# Changes to a minibinder against a Tokpelaia phosphatase-like domain

Target sequence: MNIRECGEGIHISGQISVADLPTLSQAGIRTVICNRPDMEVEEQLDFAHIQQAAAKYGITFHYIPVISASDITENNLNDMIAVLNKAERPLLAYCRSGTRSNRIFNLVKNTWKKNRLPFLPKHAIQTEDGR

Starting binder sequence: QNARRRRILRELEDRYRRNEALRGRIRERSEFRRFYQEFRRLLNRLRELFGEPPEEFDEEEYEEAYGDVSLEDIHEEHLDFLRYHIRELRRLLQ

Here is the predicted structure of the unmutated complex.
């Protein structure tokens, strides 16, 4: 498991296993975000199975599946922003290799810096403001 | 009916097998982009059969997503993308 630290208590990795949970807990991880859709490969540990095993460590899990790093949806961004605003840190976001988790985090981070609040890109913001 | 959907499924499965066989042998990022575009064209044919609009390919978004990603990781991401859609189509045709 290769973990990339992205600052401010945010970490990104590839797929985790139940065996990783004690190490994550000892490292102080409080929140895990799963960006990998269930059932991508037959031998994959689905989100619910890892979440269930993590309950005894007090780690909160969120499921925000990203199908493609080049096709991140407004719903993906909204869900990610909502979790990042409220989630207890340190946190870990994972997918197969970390590529999708890294991409969605950077998109959210860029939106956050430009707007000073966790706002969505142009189209969503325009629709909400048009009232 | 389902005959058109099953033909597209077989085509997706064939492209998955051919792309999987090329692991470690593709040296250009543009070849992965072409494979991804071909996969998306097949998915748009399915969207048409379901009465849904096509999804446009955004080349700039693709380059931003994968420009700094290793060739091995791009390849595995594209195989995962195909595998996900093959599995979903198999489930729908059950």
């Amino acid at each position: 498991m290769n973990i990339r630290e992205c600052g401010e208590g945010i970490h990104i990795s590839g797929q985790i296993s139940v065996a990783d949970l004690p190490t994550l807990s000892q490292a102080g991880i409080r929140t895990v975000i799963c960006n990998r859709p269930d059932m991508e490969v037959e031998e994959q540990l689905d989100f619910a199975h890892i979440q269930q095993a993590a309950a005894k460590y007090g780690i909160t899990f969120h499921y925000i599946p990203v199908i493609s790093a080049s096709d991140i949806t407004e719903n993906n961004l909204n869900d990610m922003i909502a979790v990042l605003n409220k989630a207890e840190r340190p946190l870990l976001a994972y997918c197969r290799s970390g590529t999708r988790s890294n991409r969605i985090f950077n998109l959210v981070k860029n939106t956050w810096k430009k707007n000073r609040l966790p706002f969505l890109p142009k189209h969503a913001i325009q629709t909400e403001d048009g009232r | 009916q389902n005959a058109r959907r099953r033909r597209i499924l077989r085509e997706l499965e064939d492209r998955y097998r051919r792309n999987e066989a090329l692991r470690g042998r593709i040296r250009e990022r543009s070849e992965f982009r072409r494979f991804y575009q071909e996969f998306r064209r097949l998915l748009n044919r399915l969207r048409e059969l379901f009465g849904e609009p096509p999804e446009e390919f955004d080349e700039e978004e693709y380059e931003e997503a994968y420009g700094d990603v290793s060739l091995e990781d791009i390849h595995e991401e594209h195989l995962d993308f195909l595998r996900y859609h093959i599995r979903e189509l198999r489930r729908l045709l059950q």

The target is a beta-lactamase hydrolase-like protein phosphatase-like domain-containing protein from unclassified Candidatus Tokpelaia, or possibly one domain of it. The binder has 94 residues. Every structure here is predicted, and every binding outcome is inferred from those predictions without measurement.

The site combines a target loop, Ile67 to Asp71, with a basic patch of Arg96, Arg100 and Arg103 and a helical stretch bearing Met39 and Glu40. At the start, binder helices 2 and 3 meet the loop, with helix 3 also reaching target Thr99 and Arg103. Helix 4 lies along target Arg96, Arg100, Ile67, Met39 and Glu40.

Each mutant is made from, and compared with, the incumbent, the best design so far.

## Tyrosine 62 to histidine, aspartate 73 to threonine, aspartate 80 to tyrosine

Once these changes are made, the predicted interaction is severely undermined, and the starting design stays. Binder Asp80 forms salt bridges with target Arg96 and Arg100, whereas Tyr80 meets target Glu74, Leu77 and Asn78 in a different pose. Binder His62 loses the packing on target Ser70, and binder position 73 grazes that serine instead of target Ser97. Removing acids from helix 4 may release it from the basic patch.

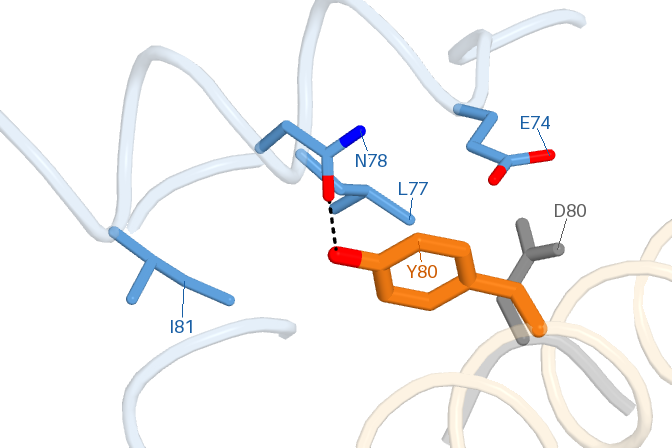
Aspartate 80 to tyrosine near target Glu74, Leu77 and Asn78, with the old binder laid onto the new pose (old side chain gray, new orange, target residues blue). In every panel, a dashed line is a polar contact in that particular model; the text goes by what most predictions agree on, which may be fewer bonds.

## Tyrosine 36 to phenylalanine, aspartate 73 to glutamate, glutamate 77 to lysine

Once these changes are introduced, the design is expected to bind far more weakly, and it is set aside. No reliable pose emerges. In the incumbent, binder Tyr36 hydrogen-bonds to target Ser68 and Ser70, binder Asp73 grazes target Ser97, and binder Glu77 pairs with target Arg100. A lysine facing that arginine is a plausible liability, though its effect is not isolated.

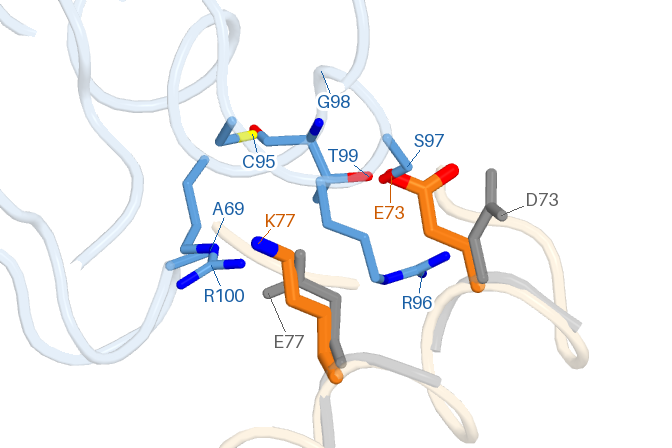
Glutamate 77 to lysine and aspartate 73 to glutamate, laid onto the earlier pose near target Arg96, Ser97 and Arg100.

## Tyrosine 66 to histidine, arginine 83 to tyrosine, arginine 87 to leucine

The binder bearing these changes falls far below the incumbent in the predictions and is dropped. Binder Tyr66 originally rests against target Ala69, Ser70 and Thr99, while binder Arg83 and Arg87 lie on target Glu40 and Met39, respectively. The smaller histidine may cover the loop less well, but the mutant's placement is too uncertain to tell.

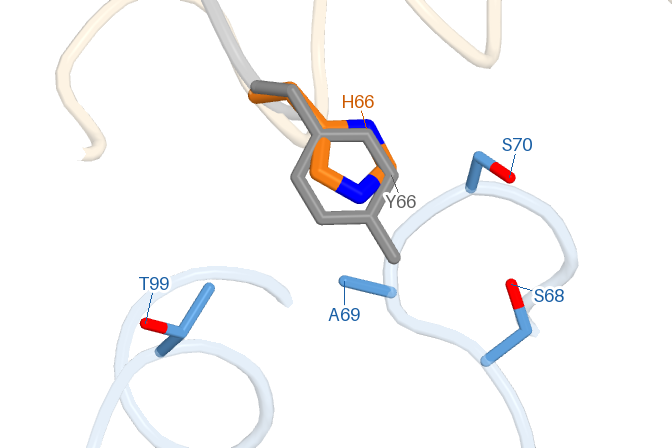
Tyrosine 66 to histidine, laid onto the earlier pose near target Ala69, Ser70 and Thr99.

## Glutamate 61 to isoleucine, aspartate 73 to asparagine, aspartate 80 to leucine

The computed binding outlook is strongly negative, and the incumbent stands. The changes remove binder acids beside target Ser70, Ser97 and the Arg96 and Arg100 pair, and the mutant cannot be placed reliably. Leucine cannot replace the salt bridges of binder Asp80, which may account for part of the loss.

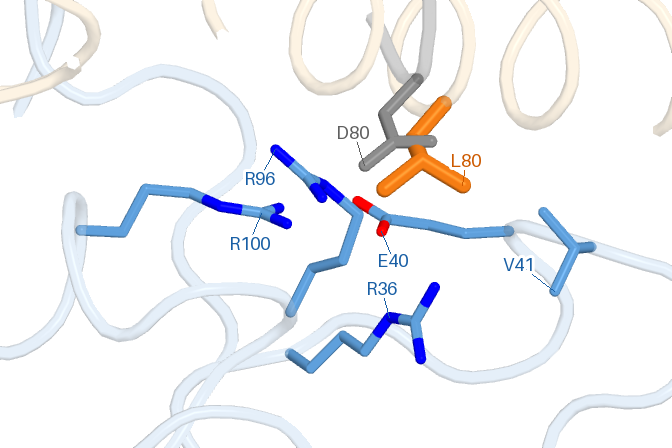
Aspartate 80 to leucine, laid onto the earlier pose near target Arg36, Glu40, Arg96 and Arg100.

## Glutamine 37 to arginine, glutamate 61 to threonine

These substitutions enhance predicted affinity, and both are carried forward. Binder position 37 has no stable target contact before or after. Binder Glu61 rests on target Ser70, whereas the shorter Thr61 only brushes target Ser70 and Arg103. The contacts do not explain the gain.

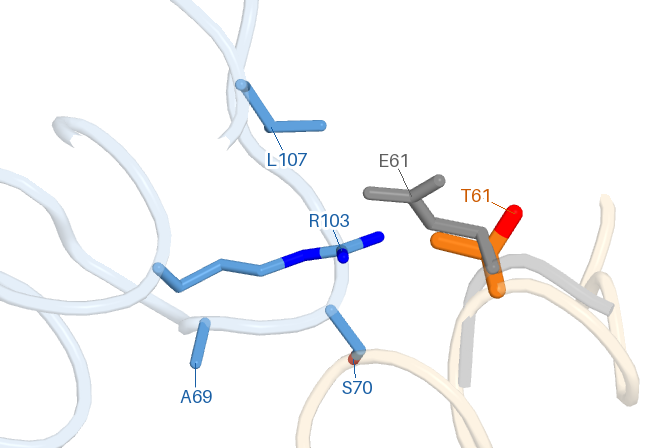
Glutamate 61 to threonine near target Ala69, Ser70 and Arg103.

## Tyrosine 36 to asparagine

Once tyrosine 36 becomes asparagine, the modelled interaction is greatly weakened, so the change is dropped. Binder Tyr36 hydrogen-bonds to target Ser68 and Ser70, but Asn36 keeps no lasting contact. A new hydrogen bond from binder Arg40 to target Ser70 does not compensate. The cost could come from losing either the hydroxyl or the ring's bulk.

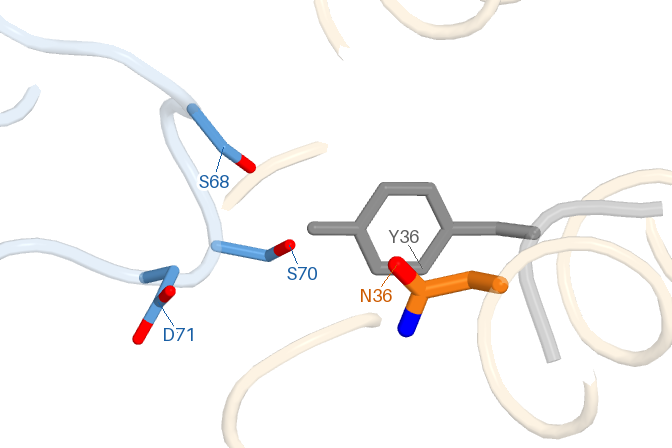
Tyrosine 36 to asparagine near target Ser68, Ser70 and Asp71.

## Tyrosine 62 to methionine, glutamate 76 to aspartate, arginine 83 to serine

With these changes, the design becomes a much weaker predicted binder and is discarded. In the incumbent, binder Tyr62 grazes target Ser70, binder Glu76 lies against target Arg96, and binder Arg83 hydrogen-bonds to the backbone of target Glu40. Shorter side chains on helix 4 may fail to reach, but there is no dependable pose to confirm this.

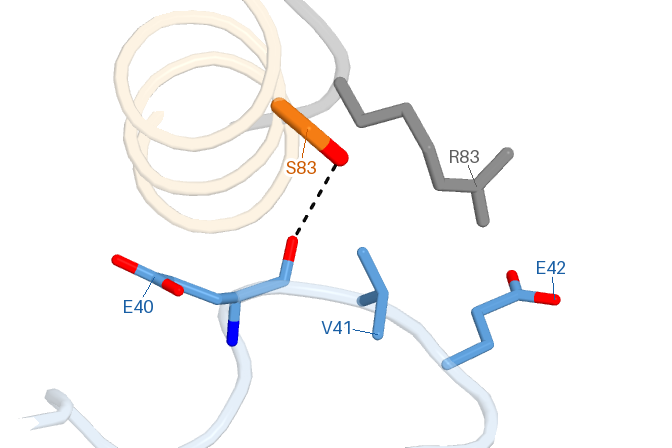
Arginine 83 to serine near target Glu40, Val41 and Glu42.

## Isoleucine 8 to methionine, glutamate 55 to arginine, glutamate 77 to aspartate

The binder bearing these changes is predicted to outperform the incumbent and replaces it. In a binder loop, Glu55 sits near the like charge of target Asp71, and Arg55 turns that into a salt bridge. Binder Asp77 pairs with target Arg96 in place of Arg100, while binder Asp73 gains a salt bridge and a backbone hydrogen bond to the same Arg96. Binder position 8 makes no stable contact either way. Better charge matching probably helps, though no change can be credited alone.

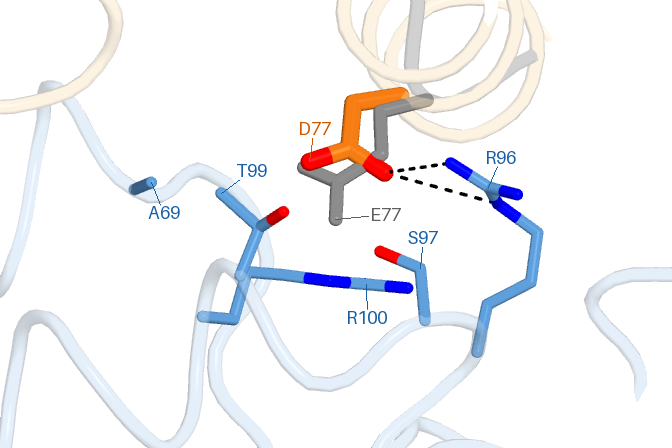
Glutamate 77 to aspartate near target Arg96, Thr99 and Arg100.

## Arginine 40 to phenylalanine, valine 69 to asparagine

The predicted binding outlook is strongly negative, and neither change is kept. Binder Phe40 loses the arginine's packing and salt bridge with target Asp71, although binder Arg47 takes up a bridge there. Binder Asn69 hydrogen-bonds to target Thr99, where valine packs. That bond may not repay the cost of taking an amide out of water, but either change could be responsible.

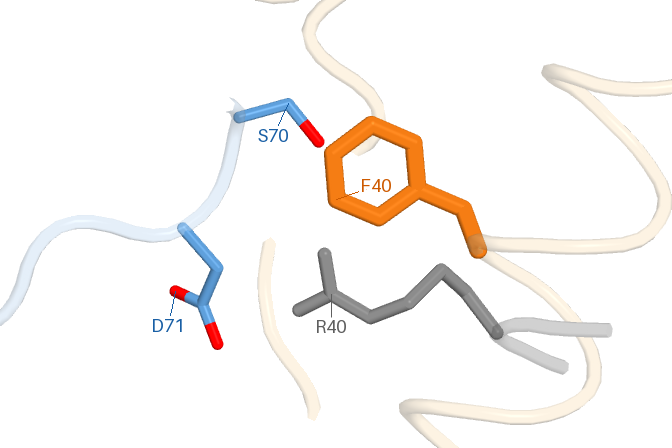
Arginine 40 to phenylalanine near target Ser70 and Asp71.

## Tyrosine 36 to phenylalanine

The tyrosine 36 to phenylalanine substitution enhances computed affinity and joins the incumbent. The hydrogen bonds to target Ser68 and Ser70 disappear, and binder Phe36 has no stable target contact. Instead, binder Phe39 settles on those serines and binder Leu43 on target Asp71. Binder Arg40 loses its hold on that aspartate, and binder Thr61 its packing on target Ser70.

Asparagine also loses the hydrogen bonds yet fares badly, so the ring may matter more than the hydroxyl, perhaps by supporting helix 2. The earlier failure involving Phe36 probably reflects its companion changes or its different background.

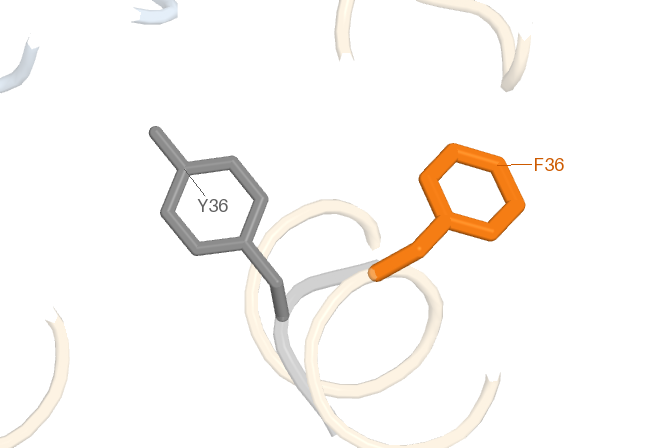
Tyrosine 36 to phenylalanine, with the old binder laid onto the new pose and no target residue close enough to draw.

## Glutamate 76 to lysine

Once glutamate 76 becomes lysine, the predicted interaction is severely undermined, and glutamate stays. Both side chains lie against target Arg96, but lysine brings a like charge. Binder Asp80 also loses a salt bridge to target Arg36, while binder Arg83 gains packing and a backbone hydrogen bond at target Glu40. Repulsion at the basic patch is the likely cause.

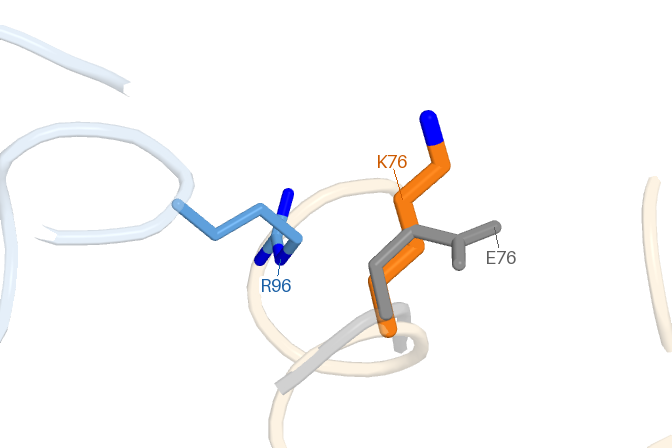
Glutamate 76 to lysine beside target Arg96.

## Arginine 87 to serine

Once arginine 87 to serine is introduced, the design is expected to bind more weakly, and it is not kept. Binder Ser87 retains packing on target Met39 and adds a hydrogen bond to its backbone, while binder Arg83 gains packing on target Glu40. These added contacts leave the decline unexplained.

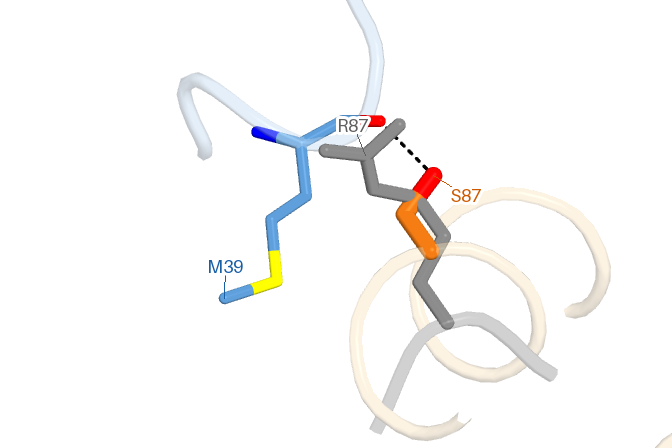
Arginine 87 to serine beside target Met39.

## Glutamate 64 to serine, glutamate 76 to lysine, glutamate 88 to glutamine

This mutant greatly underperforms the incumbent in the predictions and is dropped. Binder Ser64 replaces a salt bridge to target Arg103 with a hydrogen bond, binder Lys76 again faces target Arg96, and binder Gln88 loosens the contact with target Met39. Gains elsewhere, including a bridge from binder Arg87 to target Glu42, do not rescue it. Lys76 is very costly alone, so the other changes cannot be judged.

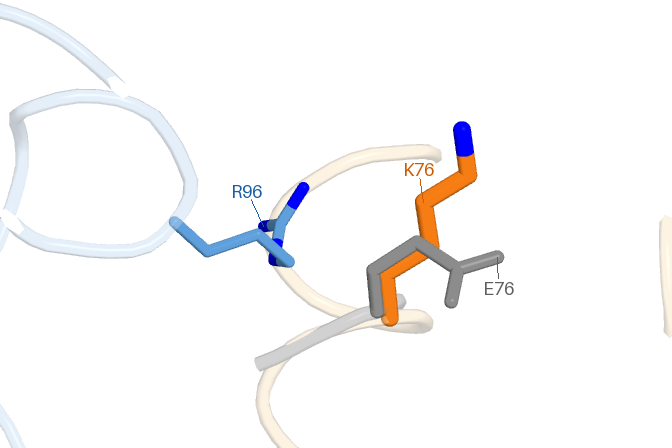
Glutamate 76 to lysine in the combined mutant, beside target Arg96.

## Arginine 47 to leucine, arginine 55 to histidine

The modelled binding outlook is strongly negative, so both arginines stay. Each forms a salt bridge with target Asp71, whereas binder Leu47 loses contact and His55 offers only a hydrogen bond. Binder Arg40 returns to bridge that aspartate, but binder Phe39 and Leu43 lose their packing on the target loop. The arginines may both match its charge and hold helix 2 in position.

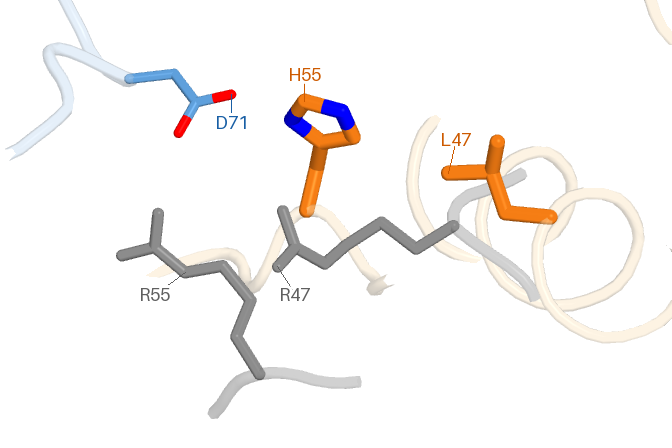
Arginine 55 to histidine and arginine 47 to leucine near target Asp71, with the old binder laid onto the new pose.

## Tyrosine 62 to asparagine, glutamate 64 to tyrosine, aspartate 80 to glycine

These substitutions sharply reduce predicted affinity and are discarded. Binder Asp80 bridges target Arg36, Arg96 and Arg100, while Gly80 merely brushes target Glu40. Binder Tyr64 loses the bridge to target Arg103, and binder Asn62 trades packing on target Ser70 for a hydrogen bond. The lost charge pairs probably outweigh any relief from removing an acid near target Glu40.

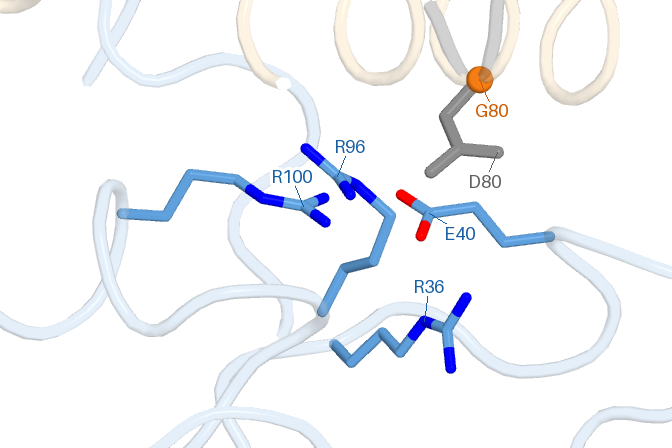
Aspartate 80 to glycine among target Arg36, Glu40, Arg96 and Arg100.

## Aspartate 73 to glutamate, tyrosine 84 to valine

Once these changes are made, the computed interaction is much weaker, and the incumbent stands. Binder Glu73 keeps the salt bridge to target Arg96 but exchanges the backbone hydrogen bond there for a bond to target Ser97. Binder Val84 still touches target Ile67 but meets Glu40 instead of Met39. Binder Val69 also loses target Thr99, and binder Asp80 its bridge to target Arg36. Charge is unchanged, so side-chain size and shape probably matter.

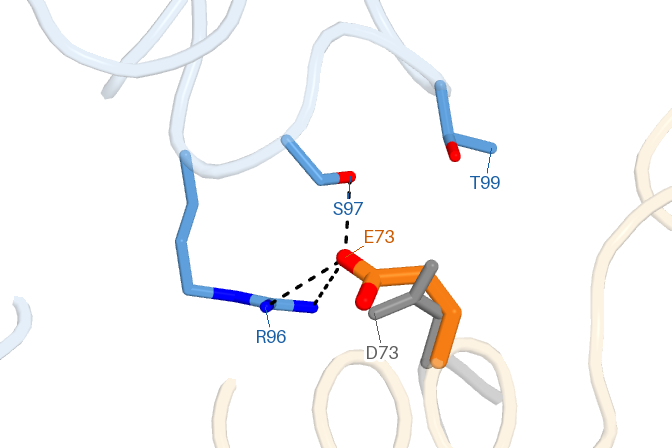
Aspartate 73 to glutamate near target Arg96, Ser97 and Thr99.

## Phenylalanine 39 to asparagine, leucine 43 to glutamine, glutamate 88 to aspartate

With these changes, the design becomes a weaker predicted binder and is set aside. Binder Asn39 loses the packing on target Ser68 and Ser70, binder Gln43 only grazes target Asp71, and binder Asp88 leaves target Met39. Binder Arg47 also loses its salt bridge. New hydrogen bonds from binder Tyr66 and Asp77 to the loop serines apparently do not make up the difference.

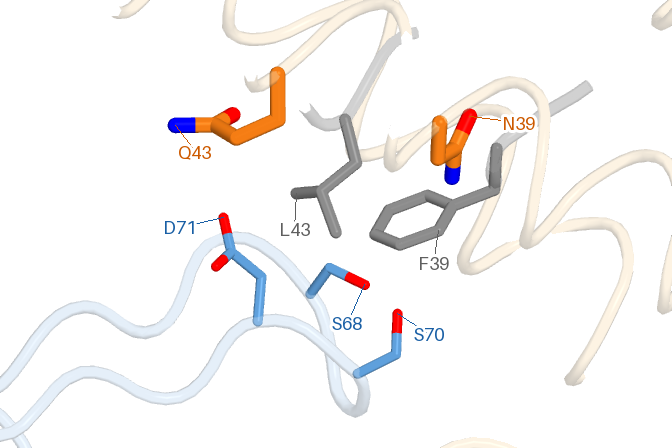
Phenylalanine 39 to asparagine and leucine 43 to glutamine near target Ser68, Ser70 and Asp71.

## The resulting design and what the target favors

The best design ranks far above the start in predicted binding. It carries isoleucine 8 to methionine, tyrosine 36 to phenylalanine, glutamine 37 to arginine, glutamate 55 to arginine, glutamate 61 to threonine and glutamate 77 to aspartate.

Final binder sequence: QNARRRRMLRELEDRYRRNEALRGRIRERSEFRRFFREFRRLLNRLRELFGEPPREFDEETYEEAYGDVSLEDIHEDHLDFLRYHIRELRRLLQ

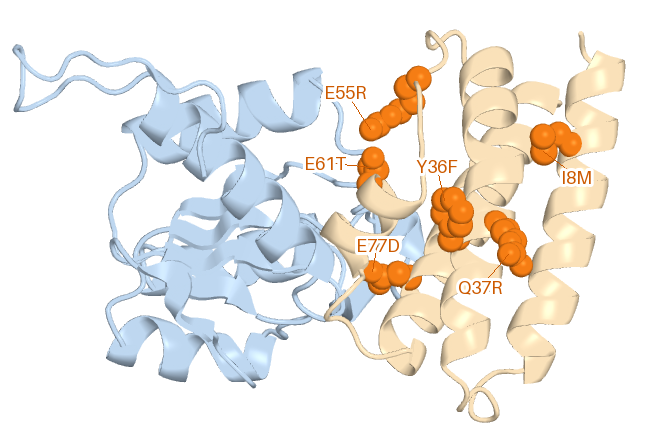
The whole final complex, with the target pale blue, the binder pale orange and side chains that differ from the start as orange spheres.

The predictions favor acids facing the target's arginines: binder Asp73, Glu76 and Asp77 at target Arg96, binder Asp80 among target Arg36, Arg96 and Arg100, and binder Glu64 at target Arg103. Target Asp71 calls for the opposite charge, supplied by binder Arg47 and Arg55.

They also favor aromatic and nonpolar cover, with binder Phe39, Leu43, Phe57, Tyr62, Ala65, Tyr66, Phe81 and Tyr84 on the target loop and binder Val69 on target Thr99. Single changes support phenylalanine at binder position 36, glutamate over lysine at 76 and arginine over serine at 87. The other preferences rest on combined changes or on contacts alone.

The predictions argue against putting positive charge beside target Arg96, stripping the acid from binder position 80, and trading large packing side chains for small polar ones, even when the trade adds a hydrogen bond.